Designing an antibody Fv against a PRC-barrel protein

The target is a PRC-barrel domain-containing protein from Nitrososphaerota, and the sequence used may be just one domain of it. The site spans several strands and adjoining loops, mixing hydrophobic and charged side chains.

Target sequence: MDPEQLLFERDRLMNRRVISSDLHEIGNIIAVDEDSLIILRDAENQYRIPKSRARAFIDNDLLVDFRLNDLLLIELASLSYVL

Starting Fv: VH: QVQLVQSGAEVKKPGSSVKVSCKASGGILRSLVLSWVRQAPGQGLEWMGWILPALGRANYAQKFQGRVIITADESSNTAYMELNSLKSEDTAVYYCAKNRLFRDSATKRLHIPVLDIWGQGTMVTVSS VL: DIVLTQTPLSLPVSLGDQASISCRSSQSLLHSDGNNYLHWYLQKPGQSPKLLIYKASNRYSGVPDRFSGSGSGTDFTLKISRVEAEDLGVYFCSQQVQDTAMTFGAGTKLELK

This is the structural model for those sequences.
């Protein structure tokens, strides 16, 4: 990966598989907003998470710093996506 | 291709602790998943635990829970394994190794079942 | 835990021989995704283990095609079609199926007669 590809964050993030901190597959990135990522899970549920929660690429997967269960709690708390 | 370079051999007394380092070279530590595995002289391999350096999150094999501490330092690109309350049966070569993730599409869990890049090993001798 | 039993524990050979090493698991290693999560490593004298075969039959990068893995479920075999001097050492099978701890076989020492 050359340095210029790292400067195009949107292209690197789109369609990436997302894994939780407890190594569950969460879903895939379907949109990248200014401060957020939109993740599609099970071809059905969409989740908005802050970009700051994305921590690394591991074997081309995007690692986030929260557990799968933390994401599911976001569905129950409509105003909280920090989890 | 990343390489894993470990600290040198150590001789320890029972009851003391040892801290083995594992430096990533030609790669970025925070983009890896690392395991620690040991091998007693003339014996097989025993998995001790793994770490996600990007999160500082470690998971330990039940046998080592409470005695082992696995950490990572991004600024030095180095992971560490500390084993406390050493006993003579802890005499072994200690390896760090890079995990390779596999996806289970049915359960949507990732597995870290294979170690594709290994450090050179660190001999730890515990003698009374 | 899942127990892996390797046979034989020692396999004396001459260079050029075909060698066959068995690994039997106490439980099926066939995962829900249709893969067998059984892997093979070679540890040459004085060296760290190196990955040879992953998921029963896939050769890791740089591994010669004289190495082949086969089997499913509980019974797995590693074959070397023509043993070379660089192939001598201890062969370990390993597994990790889902939430179980990673475990290793006791090893098979491939050595000259």
């Amino acid at each position: 990966m050359d340095p210029e590809q790292l400067l195009f964050e949107r292209d690197r993030l789109m369609n990436r598989r997302v894994i939780s901190s407890d190594l569950h597959e969460i879903g895939n990135i379907i949109a990248v907003d200014e401060d957020s990522l939109i993740i599609l899970r099970d071809a059905e549920n969409q989740y908005r998470i802050p970009k700051s929660r994305a921590r690394a690429f591991i074997d081309n997967d995007l690692l986030v710093d929260f557990r799968l269960n933390d994401l599911l709690l976001i569905e129950l708390a409509s105003l909280s996506y920090v989890l | 291709q990343v390489q894993l370079v470990q600290s040198g051999a150590e001789v320890k007394k029972p009851g003391s602790s040892v801290k083995v380092s594992c430096k990533a070279s030609g790669g970025i530590l925070r983009s890896l998943v690392l395991s620690w595995v040991r091998q007693a002289p003339g014996q097989g391999l025993e998995w001790m635990g793994w770490i996600l350096p990007a999160l500082g999150r470690a998971n330990y094999a039940q046998k080592f829970q409470g005695r082992v501490i696995i950490t990572a330092d991004e600024s030095s690109n180095t992971a560490y394994m500390e084993l406390n309350s050493l006993k003579s049966e802890d005499t072994a070569v200690y390896y760090c190794a890079k995990n390779r993730l596999f996806r289970d599409s049915a359960t949507k869990r990732l597995h870290i079942p294979v170690l594709d890049i290994w450090g050179q090993g660190t001999m730890v001798t515990v003698s009374s | 835990d899942i127990v892996l039993t390797q046979t034989p524990l020692s396999l004396p050979v001459s260079l050029g021989d075909q060698a066959s090493i068995s690994c039997r698991s106490s439980q099926s290693l066939l995962h829900s995704d249709g893969n067998n999560y059984l892997h093979w490593y070679l540890q040459k004298p004085g060296q760290s283990p190196k990955l040879l075969i992953y998921k029963a039959s896939n050769r890791y990068s740089g591994v010669p095609d004289r190495f082949s893995g086969s089997g499913s479920g509980t019974d797995f075999t590693l074959k070397i079609s023509r043993v070379e001097a660089e192939d001598l050492g201890v062969y370990f099978c390993s597994q990790q199926v889902q939430d179980t701890a990673m475990t290793f076989g006791a090893g098979t020492k491939l050595e000259l007669k």

Every structure and every effect on binding described here is a computational prediction, and none is a measurement. Numbering runs sequentially along each chain and follows no antibody scheme. Binder residues are marked heavy or light, and all others belong to the target. Each candidate is made from, and compared with, the best design so far, called the incumbent. The first incumbent is the starting Fv, which has no reliable modelled position on the target.

1. What does heavy S31N + K108R do? Prediction: the candidate comes out far ahead and becomes the incumbent. A defined pose emerges. Heavy Asn31 in CDR-H1 lies against target Phe57 and hydrogen-bonds to its backbone. Heavy Arg108 in CDR-H3 pairs backbones with Glu25 and forms salt bridges to Glu25 and Asp42, despite the nearby positive Arg41. Arginine's broad charged group plausibly suits these acids, though the two substitutions share the credit.

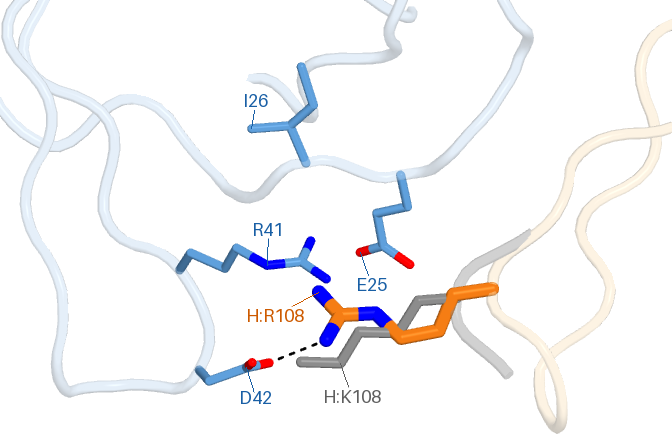
Heavy K108R is shown near target Glu25, Arg41 and Asp42, with the old side chain gray, the new one orange and target residues blue. In every panel, a dashed line is a polar contact in that particular model; a bond that most other predictions lack is treated as absent in the text.

2. How does heavy R30W + L52W + R57L + L110R fare? Prediction: it underperforms badly in silico, and the incumbent stays. No dependable pose remains. In the incumbent, heavy Arg30 grazes the target, heavy Leu52 rests on Leu63, heavy Arg57 bonds to the Ser21 backbone, and heavy Leu110 covers Ile19 and Leu23 through Glu25. Added bulk or a charge against hydrophobic residues could be responsible, but the causes cannot be separated.

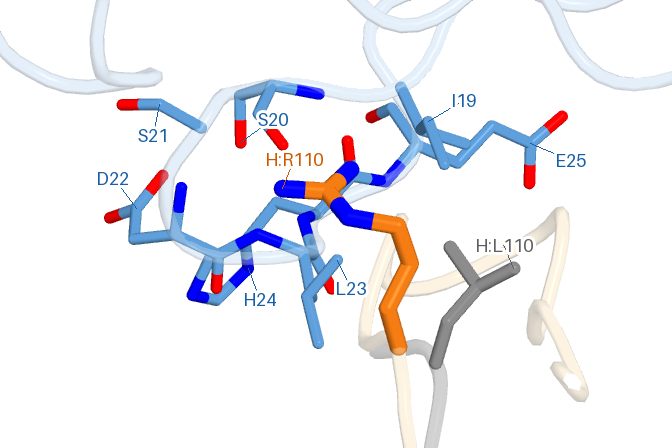
Heavy L110R, laid onto the earlier design's pose, is shown with target Ile19 and Leu23 through Glu25.

3. What follows from heavy V33I + L110F? Prediction: the pair is beneficial and is carried forward. Heavy Ile33 in CDR-H1 packs against target Ile58, which valine only brushes. Heavy Phe110 keeps leucine's contacts, including the backbone bond to Leu23, and also reaches Arg17, while heavy Arg103 stops packing there. Both larger hydrophobic side chains appear to fill space better, and either could supply the gain.

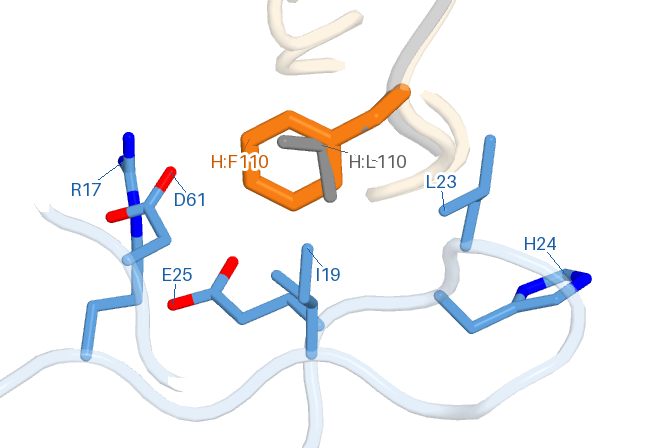
Heavy L110F is shown with target Arg17, Ile19, Leu23, His24 and Glu25.

4. Where does heavy L52A + N99F + L101Y + R109Q land? Prediction: far behind the incumbent, so it is dropped. Heavy Ala52 nearly loses target Leu63, and heavy Gln109 gives up arginine's hold on His24. Heavy Phe99 moves from the edge of Asp59 onto Leu23, while heavy Tyr101 trades Ile58 and Asp59 for Arg17, Ile19 and Leu23. The pose shifts, breaking the backbone bonds of heavy Asn31 and Arg108. The new packing apparently cannot make up for this.

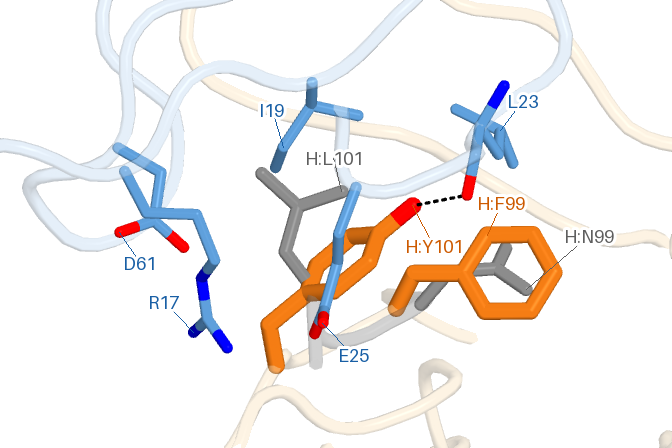
Heavy L101Y + N99F is shown near target Arg17, Ile19 and Leu23, with the old binder laid onto the new pose.

5. What about heavy L52T + L101N? Prediction: the combination is strongly deleterious and is discarded. Heavy Thr52 in CDR-H2 scarcely reaches target Leu63. Heavy Asn101 in CDR-H3 keeps the backbone bond to Asp59 and adds a hydrogen bond to Asp61, but loses leucine's packing on Ile58. Heavy Arg108 also loses its bonds to Glu25. An extra polar contact seems a poor exchange for these losses.

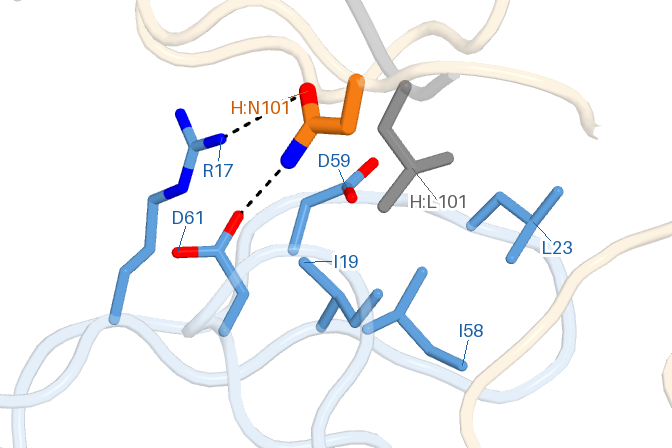
Heavy L101N is shown with target Ile58, Asp59 and Asp61.

6. What happens with heavy F110R alone? Prediction: the candidate comes out behind, and phenylalanine stays. Heavy Arg110 merely skims target Leu23 and His24, losing the ring's broad packing and the backbone bond to Leu23. The pose shifts, and heavy Arg103 loses its salt bridge to Glu25. This isolated change suggests that a flexible cation fits poorly beside hydrophobic Ile19 and positive Arg17.

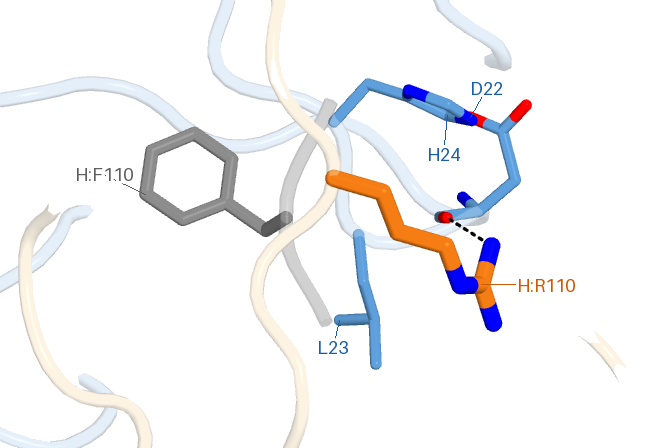
Heavy F110R is shown near target Asp22, Leu23 and His24, with the old binder laid onto the new pose.

7. How does heavy R57T + R109H compare? Prediction: it is neutral, leaving the incumbent in place. Heavy Thr57 in CDR-H2 loses arginine's bond to the target Ser21 backbone. Heavy His109 still packs on His24, adds Leu23, and swaps a hydrogen bond to His24 for one to the Asp22 backbone. Either both positions are tolerant or their effects cancel.

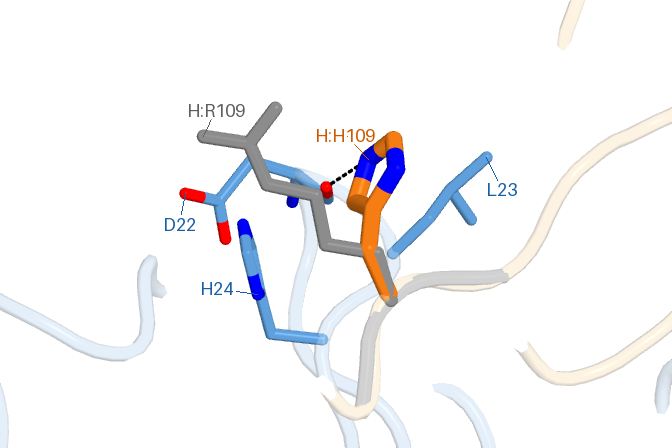
Heavy R109H is shown with target Asp22, Leu23 and His24.

8. What comes of heavy L52I + R57H + V114L + light Y37F? Prediction: it outperforms in silico and becomes the incumbent. Heavy Ile52 touches target Leu23 and Leu63 only lightly, where leucine packs on Leu63, and heavy His57 drops the Ser21 bond. Heavy position 114 and light position 37 have no lasting target contact before or after. Heavy Ala54 does gain packing on Arg55, but the contacts do not clearly explain the improvement.

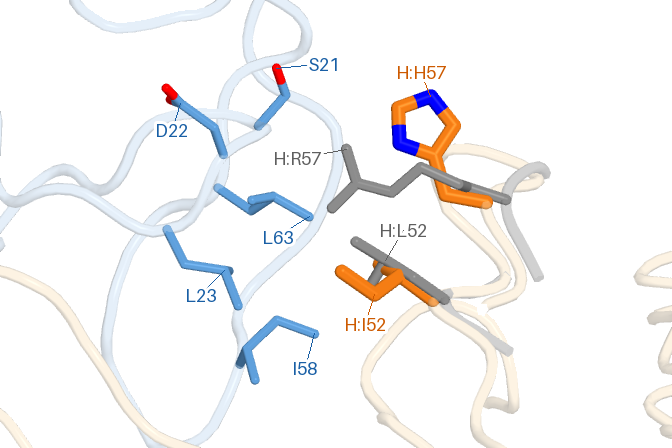
Heavy L52I + R57H is shown with target Ser21, Leu23 and Leu63.

9. What is the effect of heavy L101K + R108Q? Prediction: the pair is deleterious and is not kept. Heavy Lys101 retains target Ile58 and Asp59 and gains contacts, including a salt bridge to Asp61, but brings its charge close to Arg17. Heavy Gln108 keeps only the backbone pairing with Glu25, forfeiting the salt bridges to Glu25 and Asp42. Repulsion, lost charge pairing or both may outweigh the additions.

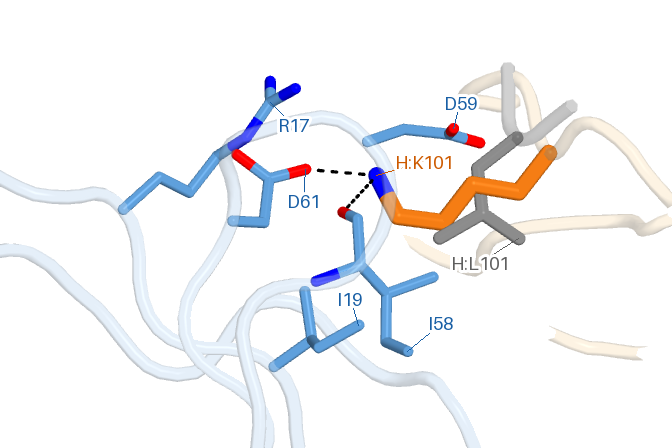
Heavy L101K is shown with target Arg17, Ile58, Asp59 and Asp61.

10. How does heavy I33V + L55R perform? Prediction: it falls far behind, and the incumbent stands. The candidate has no trustworthy pose. In the incumbent, heavy Ile33 packs on target Ile58, and heavy Leu55 in CDR-H2 sits among Ser21, Arg55, Leu63 and Asp65. Since an earlier incumbent holds its pose with valine at heavy 33, the new arginine is the likelier cause, perhaps through crowding or repulsion from Arg55.

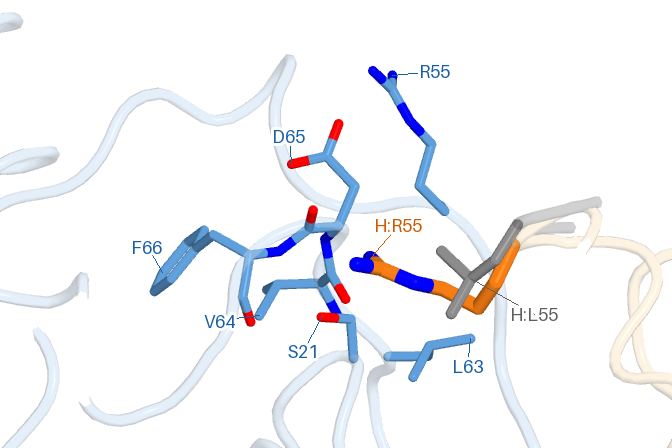
Heavy L55R, laid onto the earlier design's pose, is shown with target Ser21, Arg55, Leu63 and Asp65.

11. What does heavy F102L bring? Prediction: this substitution is beneficial and joins the incumbent. Neither side chain at this CDR-H3 position keeps contact with the target, and neighboring heavy Arg103 loses some packing on Glu25. The contacts do not account for the gain, although an effect on loop shape is possible.

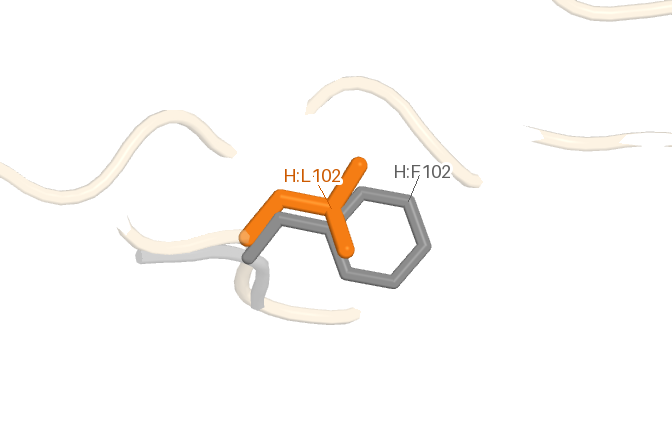
Heavy F102L is shown, with no target residue close enough to draw.

12. And heavy H57T? Prediction: the candidate draws level, so histidine remains. Neither residue engages the target steadily, which suggests that this CDR-H2 position contributes little directly.

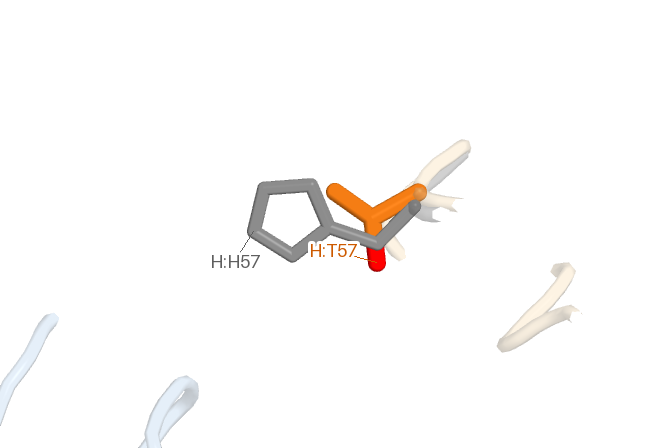
Heavy H57T is shown, with no target residue near enough to appear.

13. What results from heavy I112P? Prediction: the change is neutral and is not adopted. Heavy Pro112 in CDR-H3 packs on target Leu23, which isoleucine only grazes. The loop seems to accept proline's constrained backbone, but the closer contact brings no clear advantage.

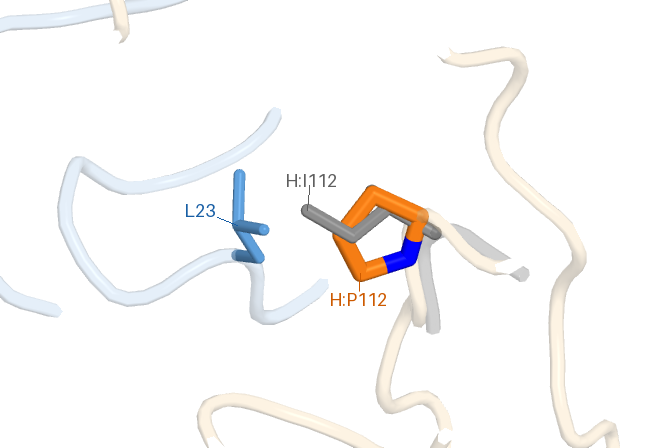
Heavy I112P is shown beside target Leu23.

14. How does heavy R100K + I112P turn out? Prediction: it performs about like the incumbent, which stays. Heavy Lys100 in CDR-H3 keeps arginine's charge and its faint contact with target Asp59, and this time heavy Pro112 only brushes Leu23. Heavy Arg109 gains a hydrogen bond to His24 as heavy Phe110 loses packing there. These look like minor adjustments at the interface's edge.

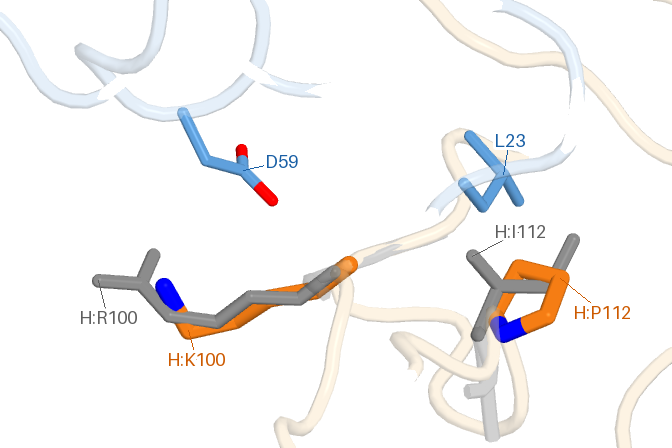
Heavy R100K + I112P is shown with target Leu23 and Asp59.

15. Where does heavy N31S + R108K + F110N + I112S finish? Prediction: it comes out behind and is set aside. Heavy Ser31 keeps the bond to the target Phe57 backbone but loses the packing. Heavy Lys108 still pairs with Asp42, yet loses both the salt bridge and the backbone bond to Glu25. Heavy Asn110 hardly touches the patch that phenylalanine covers, and heavy Ser112 leaves Leu23. The interface thins in several places, so no single substitution can be blamed.

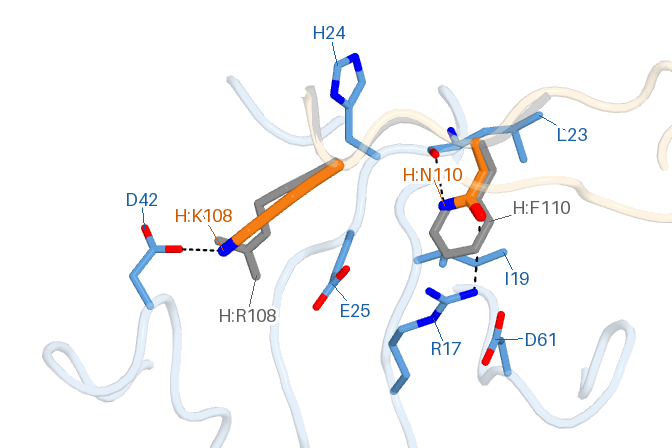
Heavy R108K + F110N is shown with target Ile19, Leu23, His24, Glu25 and Asp42.

16. What does heavy R103N + R108K do? Prediction: it underperforms in silico and is dropped. Heavy Asn103 in CDR-H3 removes a positive charge near target Arg17, but also a salt bridge to Glu25. Heavy Lys108 keeps the backbone pairing with Glu25 and the bridge to Asp42, but not the bridge to Glu25. Leaving that acid without its charged partners probably costs more than the eased repulsion returns.

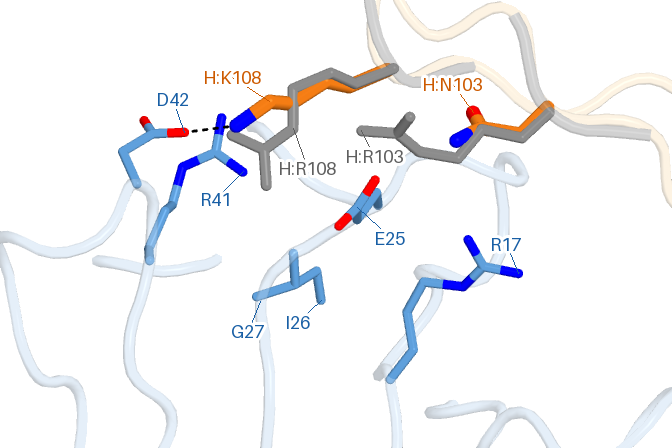
Heavy R103N + R108K is shown with target Arg17, Glu25, Arg41 and Asp42.

17. What happens with heavy A54F? Prediction: the substitution is deleterious, so alanine stays. Heavy Ala54 in CDR-H2 packs only on target Arg55, whereas the ring also reaches Ala56, Leu63, Val64 and Asp65. However, heavy Leu55 loses Leu63 and Asp65, and heavy Phe110 loses His24. The ring seems to win its contacts by displacing a better-fitting neighbor.

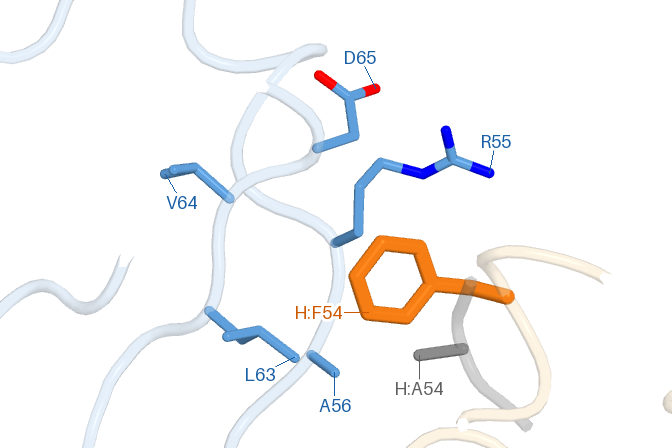
Heavy A54F is shown with target Arg55, Ala56, Leu63, Val64 and Asp65.

18. How does heavy D104Y + I112P fare? Prediction: the candidate comes out behind, and the incumbent holds. Heavy position 104 in CDR-H3 has no steady target contact with either residue, and heavy Pro112 loses the faint touch on Leu23. Because proline alone is predicted to be neutral, suspicion falls on the tyrosine or the combination, but the contacts offer little explanation.

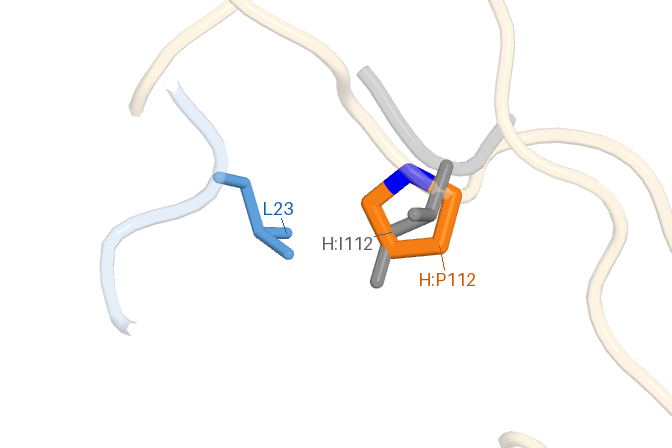
Heavy D104Y + I112P is represented by a close-up of I112P with target Leu23.

The best design overall is candidate 11, which carries heavy S31N + V33I + L52I + R57H + F102L + K108R + L110F + V114L and light Y37F. It comes out far ahead of the start in the prediction, with a confidently modelled interface.

Final Fv: VH: QVQLVQSGAEVKKPGSSVKVSCKASGGILRNLILSWVRQAPGQGLEWMGWIIPALGHANYAQKFQGRVIITADESSNTAYMELNSLKSEDTAVYYCAKNRLLRDSATRRFHIPLLDIWGQGTMVTVSS VL: DIVLTQTPLSLPVSLGDQASISCRSSQSLLHSDGNNFLHWYLQKPGQSPKLLIYKASNRYSGVPDRFSGSGSGTDFTLKISRVEAEDLGVYFCSQQVQDTAMTFGAGTKLELK

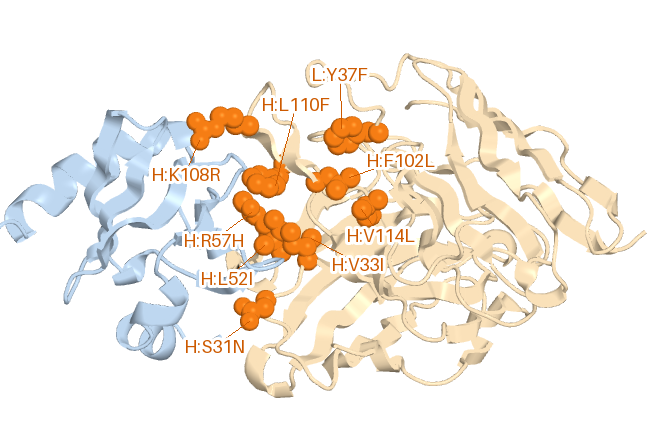
The final complex shows the target in pale blue and the binder in pale orange, with side chains that differ from the start as orange spheres.

What does this target want from a binder? The predictions favor an interface carried by the heavy chain. In CDR-H3, they favor a large hydrophobic residue at heavy 110, best seen with phenylalanine, covering target Ile19 and the Leu23 loop. They favor arginines at heavy 103 and 108 facing Glu25, the latter also reaching Asp42, and leucine at heavy 101 against Ile58. Heavy Lys98 adds a salt bridge to Asp59 and heavy Arg30 a bond to the Arg55 backbone, though neither is tested alone.

In CDR-H1 and CDR-H2, the favored arrangement places heavy Asn31 on target Phe57, heavy Ile33 on Ile58, a small residue at heavy 54, and heavy Leu55 against Leu63. Leucine or isoleucine serves at heavy 52. Heavy 57 and 112 tolerate some change, and heavy 102 prefers leucine to phenylalanine without touching the target.

The predictions argue most directly against arginine at heavy 110 and a bulky ring at heavy 54. Evidence from combined substitutions also discourages arginine at heavy 55, polar replacements at heavy 101, and giving up the salt bridges to Glu25. Added contacts tend to disappoint when they come at the expense of existing packing or backbone hydrogen bonds.